# Reshaping an antibody's interface with a ParB/Sulfiredoxin domain

The surface covered by this antibody Fv ran from the target's N-terminal strand, past several acidic loops, to a largely hydrophobic patch on its helices. The target was a ParB/Sulfiredoxin domain-containing protein from Mycoplasmatota. Every structure and binding outcome here came from computation, not experiment.

Target: MKYKRYQININNIIPQQHYLSRDKYKSVEKSKLDLSDYGDIFVIEYKDKVFSVDGHHRLFYLYKNGVTQVNVVCELSDNEHKLYQILADESLELGLKSISDLENKFIDDYEEYKRLWIDKCQKILKEECN

Starting design: VH: EVKLEESGGGLVQPGGSMKLSCAASGFTDGIKAYDWVRQSPEKGLEWVAEISQPQIILAIHYAESVKGRFTVSRDDSKSSVYLQMNSLRAEDTGIYYCSGNVFKYWGQGTLVTVSA VL: QVVLTQSPGIMSASPGEKVTITCSASSSDDEIYWFQQKPGTSPKLWIYSTTKRASGVPARFRGSGSGTSYSLTISRMEAEDAATYYCQQEGENSITFGGGTKLEIK

Predicted structure:
């Protein structure tokens, strides 16, 4: 496993995730996330762009708190996974540019969030990534 | 603030088994990669295993010295990672650290002694 | 498998001295990481990506190198810098630490 760590402007990270959970975001808010120590955001580098693959609720919290430079972690082989390629290509097709584009994509009911996002990803993984 | 706490270490005979646990607190949905690292006076720091799940793709890697004997697992609903150690050898003796997000966070360690 | 050889194994320095710790890799040519460990504590990420200081690391620490040869330099030794320093390199299927350099204050 080879990892790359760097800082990047938050507006240059394209969310691979297309929805946010209100419940998960409330948990991030309750944790009073440290703006200088938040576990970094996991990303891939794909088609000369940077896509977040994990940490979307923390990333949105950072955005809402005025953070402009984000610490990211990229596992260099992750961009070879078909699931991540498919989701990143869908983000481009939807015109997503940054985490701020998910401001109106919160889902209040966790079971609906699971169905719309988690189950979707699992279906893609099962059907496309054998 | 993220905190990692290992438990489950102790004394075990060669050939025995032991399970270590590591509980994360703070922002628990923020730990996507866990590593186990052990330390002994003879070998210093030695990487043991990594379990990573940045979204739903699970990736597991083991040091060659532990392959087939150790199993790493995680339970994200408990913000925890585990190391099942089987067929333990004297050279497995050491302090076992849990590390989060590719060595950014470290626990205090738990001592494992494998002694005949 | 990559082998990381640190030199020296143990050294001492007086306050204000320049300290250089080396790490040689058995194969080329990637990023290297440095960790600081004080007695009775866990390691701390100190330098990442060969040259970049982790949060809270004093500016007197500098990482450098490429290929198979890397260094950690302290421009002016301070008593709080006494610790063991480990280099670390990542491979495709494994992670390797150096043997460590114990740095003592005179």
């Amino acid at each position: 496993m080879k990892y790359k760590r760097y800082q990047i402007n938050i507006n240059n990270i394209i969310p691979q995730q297309h929805y946010l959970s209100r419940d998960k975001y409330k948990s991030v808010e309750k944790s009073k996330l440290d703006l200088s120590d938040y576990g970094d955001i996991f990303v891939i580098e794909y088609k000369d762009k940077v896509f977040s693959v994990d940490g979307h609720h923390r990333l949105f919290y950072l955005y809402k708190n005025g953070v402009t430079q984000v610490n990211v972690v990229c596992e260099l082989s992750d961009n070879e996974h078909k699931l991540y390629q498919i989701l990143a290509d869908e983000s481009l097709e939807l015109g997503l540019k940054s985490i701020s584009d998910l401001e109106n994509k919160f889902i209040d009911d966790y079971e609906e969030y699971k169905r719309l996002w988690i189950d979707k990803c699992q279906k893609i993984l099962k059907e496309e990534c054998n | 603030e993220v905190k990692l706490e290992e438990s489950g270490g102790g004394l075990v005979q060669p050939g025995g088994s032991m399970k270590l646990s590591c509980a994360a607190s703070g922002f628990t949905d923020g730990i996507k990669a866990y590593d186990w690292v052990r330390q002994s006076p003879e070998k210093g720091l030695e990487w043991v295993a990594e379990i990573s799940q940045p979204q739903i793709i699970l990736a597991i890697h083991y040091a060659e010295s532990v392959k087939g004997r150790f199993t790493v697992s995680r339970d994200d609903s408990k913000s925890s990672v585990y190391l099942q150690m089987n067929s333990l050898r004297a050279e497995d003796t050491g302090i076992y650290y849990c590390s989060g997000n590719v060595f950014k966070y470290w626990g205090q360690g738990t001592l494992v002694t494998v002694s005949a | 498998q990559v082998v990381l050889t640190q030199s020296p194994g143990i050294m001492s320095a007086s306050p204000g001295e320049k300290v250089t710790i080396t790490c040689s890799a058995s194969s080329s040519d990637d990023e290297i990481y440095w960790f600081q460990q004080k007695p009775g504590t866990s390691p701390k990420l100190w330098i990442y990506s060969t040259t970049k200081r982790a949060s809270g690391v004093p500016a007197r620490f500098r990482g450098s190198g490429s290929g198979t040869s890397y260094s950690l330099t302290i421009s002016r030794m301070e008593a709080e810098d006494a610790a063991t320093y480990y280099c670390q390199q990542e491979g495709e299927n494994s992670i390797t630490f150096g043997g460590g350099t114990k740095l003592e204050i005179k």

Binder residues are marked HC (heavy chain) or LC (light chain), and unmarked residues belong to the target. Numbering is sequential along each chain.

## Around the rim

The first variant put phenylalanine in place of HC Tyr105, tryptophan in place of LC Tyr48 and arginine in place of LC Asn93. The originals had, respectively, hydrogen-bonded to Asp37 and Gly39, rested against Arg5 and grazed Met1. The predicted advantage lay heavily with the starting design. The variant could not be placed reliably, leaving the cause unclear.

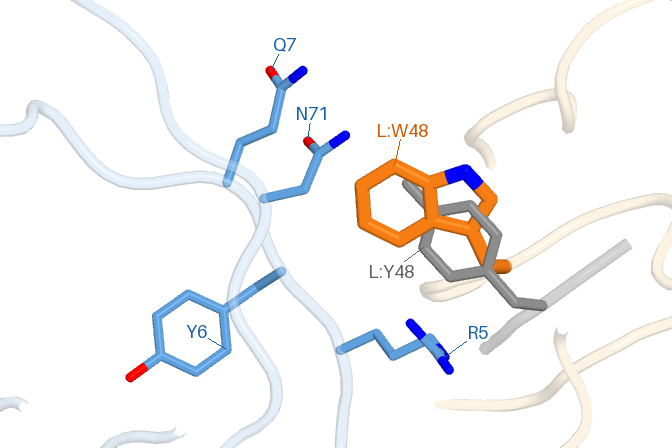
Tryptophan in place of LC Tyr48 near Arg5 and Tyr6, with old side chains gray, new ones orange and target residues blue. Each close-up shows one of several predicted models, with close polar atoms joined by dashes; the text goes by what most predictions agree on, which may be fewer bonds.

Next came tyrosine in place of LC Glu92, whose backbone had bonded to that of Met1. The modelled grip loosened. The ring reached Lys2 and the Leu76–Asp78 loop, but backbone bonds to Met1 disappeared, perhaps outweighing that gain.

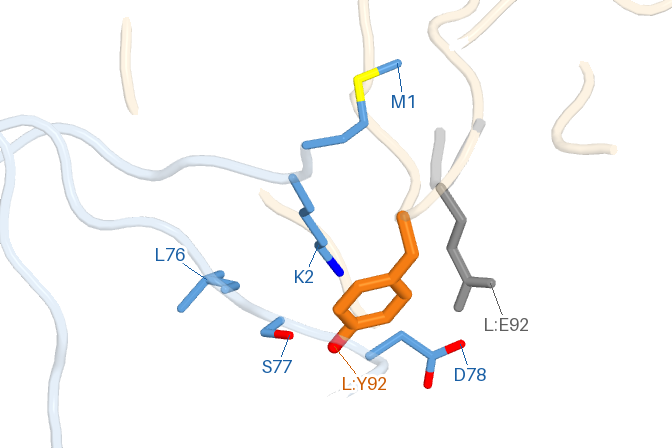
Tyrosine in place of LC Glu92, with Met1, Lys2 and Leu76–Asp78.

Phenylalanine in place of HC Asp29, which had brushed Val28 and Arg58, was predicted to weaken binding. It lay against Leu33 and Arg58 while hydrogen bonds elsewhere rearranged. An acid may suit the neighboring arginine better.

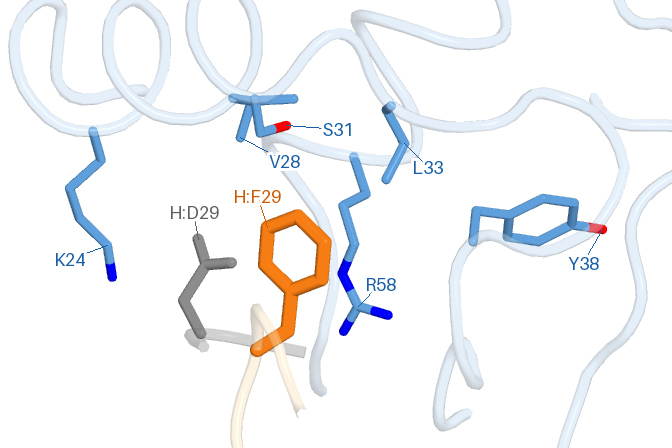
Phenylalanine in place of HC Asp29, near Leu33 and Arg58.

HC Asn101 had touched Phe42 and hydrogen-bonded to Arg5 and the Gly39 backbone. Aspartate in its place brought a large loss in computed affinity, and no dependable bound structure emerged. Aspartate lacks asparagine's hydrogen-bond donor, and its charge may have repelled Asp40.

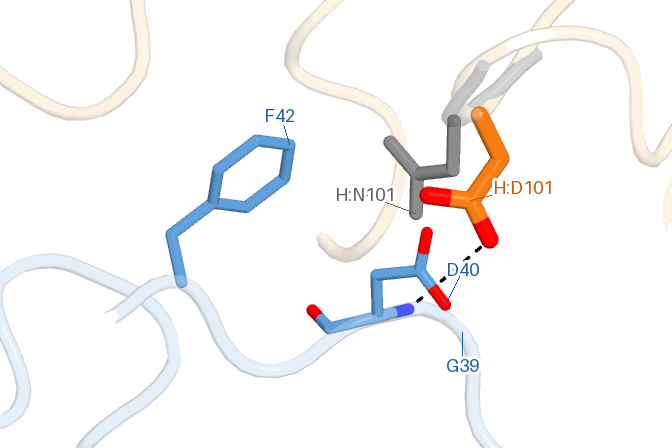
Aspartate in place of HC Asn101, with Gly39, Asp40 and Phe42.

## Phe42 and the helices

With isoleucine in place of HC Pro54, which had leaned on Phe42, predicted affinity improved greatly. Isoleucine contacted both Tyr3 and Phe42, and its backbone hydrogen-bonded to Tyr84. Wider nonpolar contact and a backbone freed from proline's ring probably both helped. This became the best design so far.

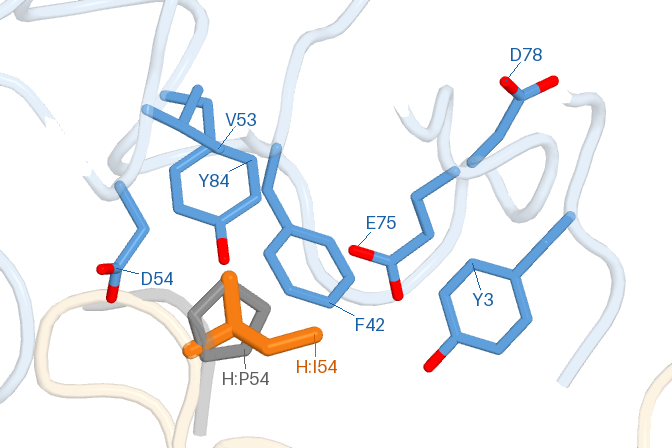
Isoleucine in place of HC Pro54, among Tyr3, Phe42 and Tyr84.

Valine in place of HC Ala33, which had no lasting contact, was then paired with tyrosine in place of LC Glu92, still backbone-bonded to Met1. The computed advantage went to the variant, and both substitutions were kept. Valine met Phe42, while tyrosine touched Lys2, Ser77 and Asp78. Tyrosine's earlier setback suggested that valine or the changed background mattered, but valine was never tried alone.

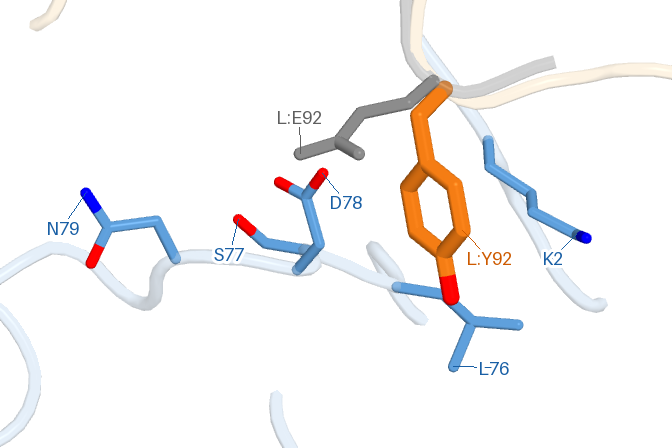
Tyrosine in place of LC Glu92, beside Lys2, Ser77 and Asp78.

The next variant had phenylalanine in place of HC Lys32 and proline in place of HC Ile57. The lysine had touched Phe42 and formed a salt bridge with Asp54; the isoleucine had contacted His81, Leu83, Tyr84 and Leu125. The predicted grip loosened sharply. Phenylalanine kept the same neighbors without the charge pairing, proline lost contact, and the antibody shifted. Either substitution could have been responsible.

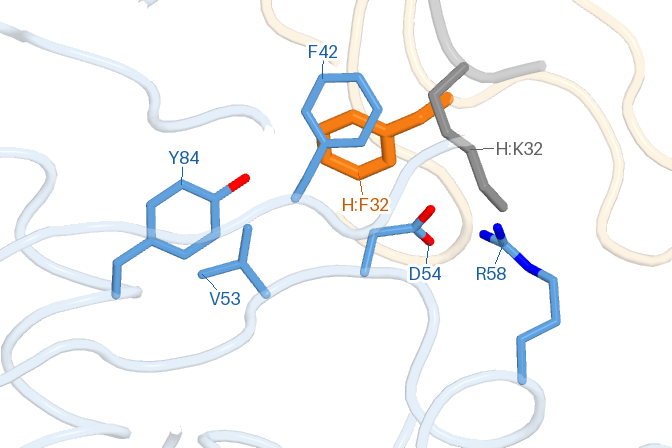
Phenylalanine in place of HC Lys32, with Phe42 and Asp54.

Glycine in place of HC Ile56, which had nestled against Leu83, Cys121, Gln122 and Leu125, weakened binding in the model. Glycine only skimmed Leu125, suggesting that this patch needed a substantial side chain.

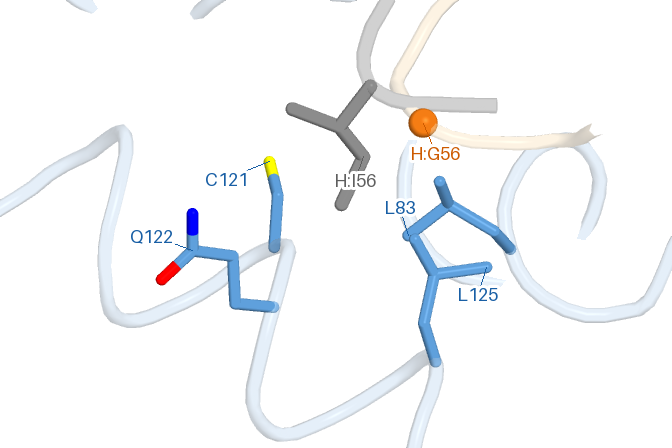
Glycine in place of HC Ile56, facing Leu83, Cys121, Gln122 and Leu125.

## The N-terminal strand and the polar contacts

Proline in place of LC Tyr33, which had bonded to the Tyr3 backbone, came with aspartate in place of LC Tyr48, the neighbor of Arg5. Computed affinity showed essentially no change, and neither was kept. Proline lost contact while aspartate formed a salt bridge with Arg5, so the effects may have cancelled.

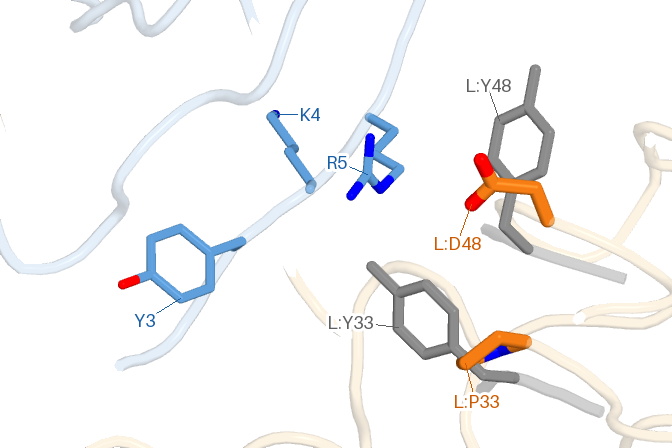
Aspartate in place of LC Tyr48 and proline in place of LC Tyr33, along Tyr3–Arg5.

Aspartate in place of LC Tyr48 returned with glycine in place of HC Ala59, which had grazed Met1, and leucine in place of HC Tyr105, which had bonded to Asp37. Predicted affinity was about unchanged, and the set was dropped. Both new HC residues lacked steady contacts and aspartate merely brushed Arg5, so its salt bridge seemed unreliable.

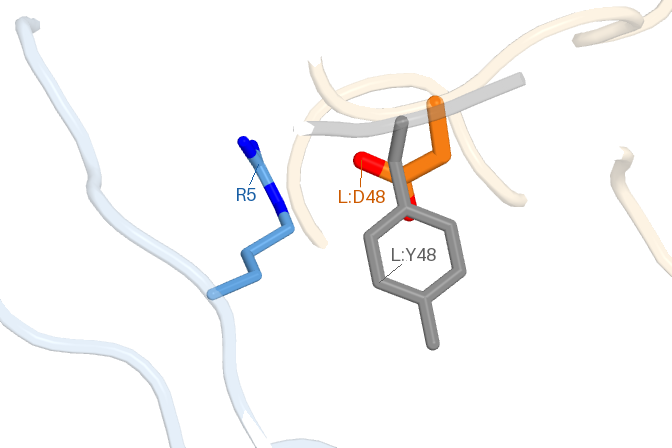
Aspartate in place of LC Tyr48, beside Arg5.

HC Gln55 had touched Tyr84 and bonded to Asp54 through its own backbone. Glycine in its place produced a computed tie with the best design so far and was not adopted. The backbone bond survived, suggesting that the side chain was dispensable.

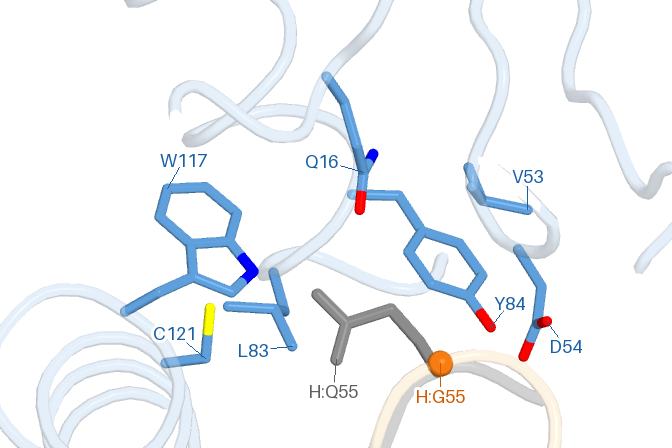
Glycine in place of HC Gln55, near Asp54 and Tyr84.

Another variant combined phenylalanine in place of LC Tyr33, threonine in place of LC Ser49 and glutamate in place of LC Tyr92. The first two originals had bonded to the backbones of Tyr3 and Arg5, and the third had touched Lys2, Ser77 and Asp78. The modelled grip neither tightened nor loosened appreciably, and nothing was retained. All three newcomers made only glancing contact, though LC Gly91 regained its backbone bond to Met1, possibly compensating.

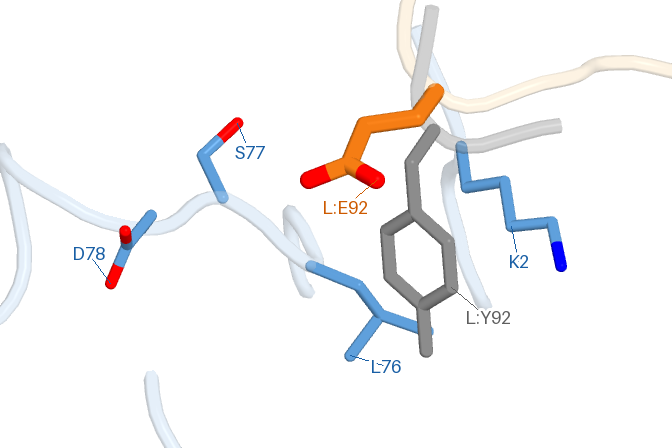
Glutamate in place of LC Tyr92, with Lys2 and Leu76–Asp78.

## The helical patch and the third light-chain loop

Phenylalanine in place of HC Ile56, on the helical patch, came with aspartate in place of HC Gly30 and glutamine in place of HC Tyr105. The glycine had skimmed Gly39, Asp40 and Arg58, and the tyrosine had bonded to Asp37. The set was predicted to leave binding much the same and was not kept. Phenylalanine reached Ile118 instead of Leu125, while the other two lacked steady contacts. HC Lys104 left Asp37 and approached the like-charged Arg5, which may have masked a benefit.

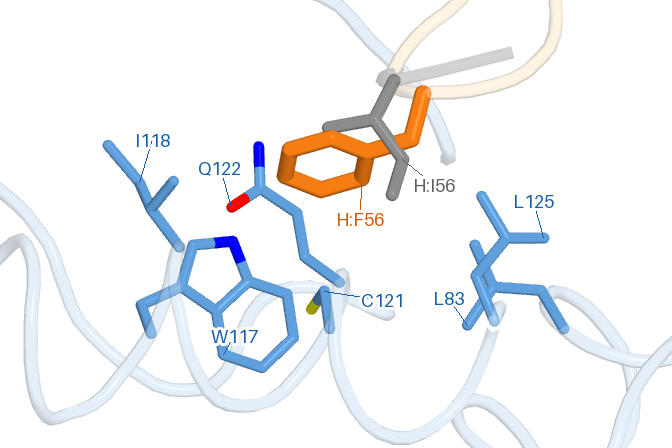
Phenylalanine in place of HC Ile56, among Leu83, Ile118, Cys121 and Gln122.

Asparagine in place of HC Ile56 was combined with valine in place of LC Tyr48 and arginine in place of LC Tyr92, altering contacts with the helical patch, Arg5 and the Ser77 loop. The calculation gave a large loss in affinity. Valine still touched Arg5 and arginine paired with Asp78, but asparagine scarcely reached Leu125. Uncovering the patch was a plausible cause, as with glycine, though it was not isolated here.

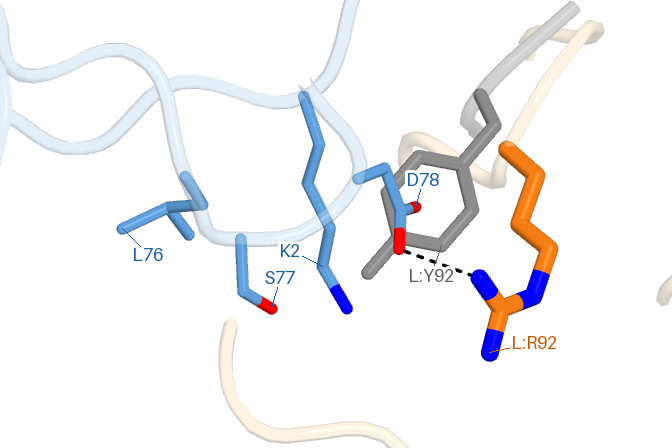
Arginine in place of LC Tyr92, with Lys2 and Leu76–Asp78.

Isoleucine in place of HC Tyr34, which had no steady contact, joined glycine in place of HC Gln55 and phenylalanine in place of HC Ile56, the pair facing Asp54 and the helices. Predicted affinity improved, and all three were carried forward. Glycine kept the Asp54 bond, phenylalanine covered Leu83, Ile118, Cys121 and Gln122, and isoleucine stayed out of contact. Glycine might have helped the ring settle, but no substitution could be credited alone.

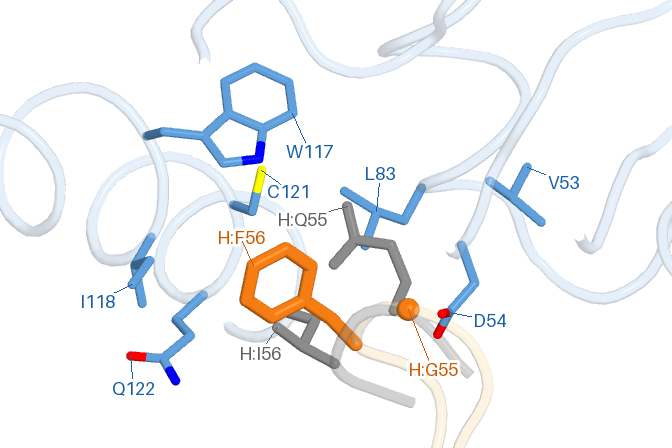
Phenylalanine in place of HC Ile56 and glycine in place of HC Gln55, with Asp54, Leu83, Ile118 and Cys121.

LC Glu90 had touched Lys2 and hydrogen-bonded to both Lys2 and Tyr3. Phenylalanine in its place roughly tied with the best design so far in predicted binding and was not adopted. It kept the backbone bond to Lys2 and lay against Tyr3, apparently trading a hydrogen bond for comparable packing.

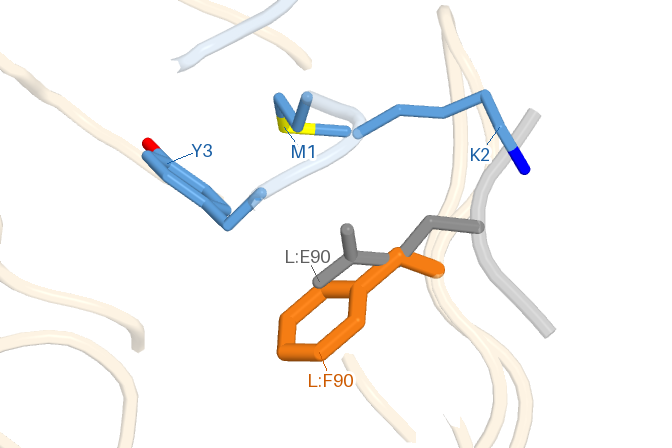
Phenylalanine in place of LC Glu90, beside Met1, Lys2 and Tyr3.

## The resulting interface

The best design overall carried HC Val33, Ile34, Ile54, Gly55 and Phe56, plus LC Tyr92. It was predicted to bind far better than the starting design.

Final design: VH: EVKLEESGGGLVQPGGSMKLSCAASGFTDGIKVIDWVRQSPEKGLEWVAEISQIGFILAIHYAESVKGRFTVSRDDSKSSVYLQMNSLRAEDTGIYYCSGNVFKYWGQGTLVTVSA VL: QVVLTQSPGIMSASPGEKVTITCSASSSDDEIYWFQQKPGTSPKLWIYSTTKRASGVPARFRGSGSGTSYSLTISRMEAEDAATYYCQQEGYNSITFGGGTKLEIK

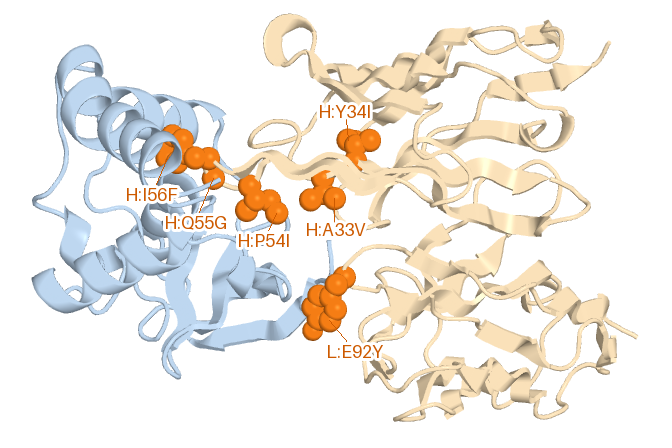
The whole final complex, with the target pale blue, the binder pale orange and side chains that differ from the start as orange spheres.

The predictions favored nonpolar side chains at the center: isoleucine at HC 54 against Tyr3 and Phe42, with valine alongside at HC 33, and isoleucine or phenylalanine at HC 56 on the helical patch. HC 55 seemed to need only its backbone. They also favored keeping HC Asn101 near Asp40, HC Asp29 near Arg58 and, on joint evidence only, HC Lys32 at Asp54 and HC Ile57 on Leu83 and Tyr84.

The light-chain contacts and HC 105 often tolerated change, and the value of LC Tyr92 appeared to depend on context. The predictions argued against a small or polar residue at HC 56, an acid at HC 101, and counting on a new salt bridge at the rim to make up for lost packing at the center.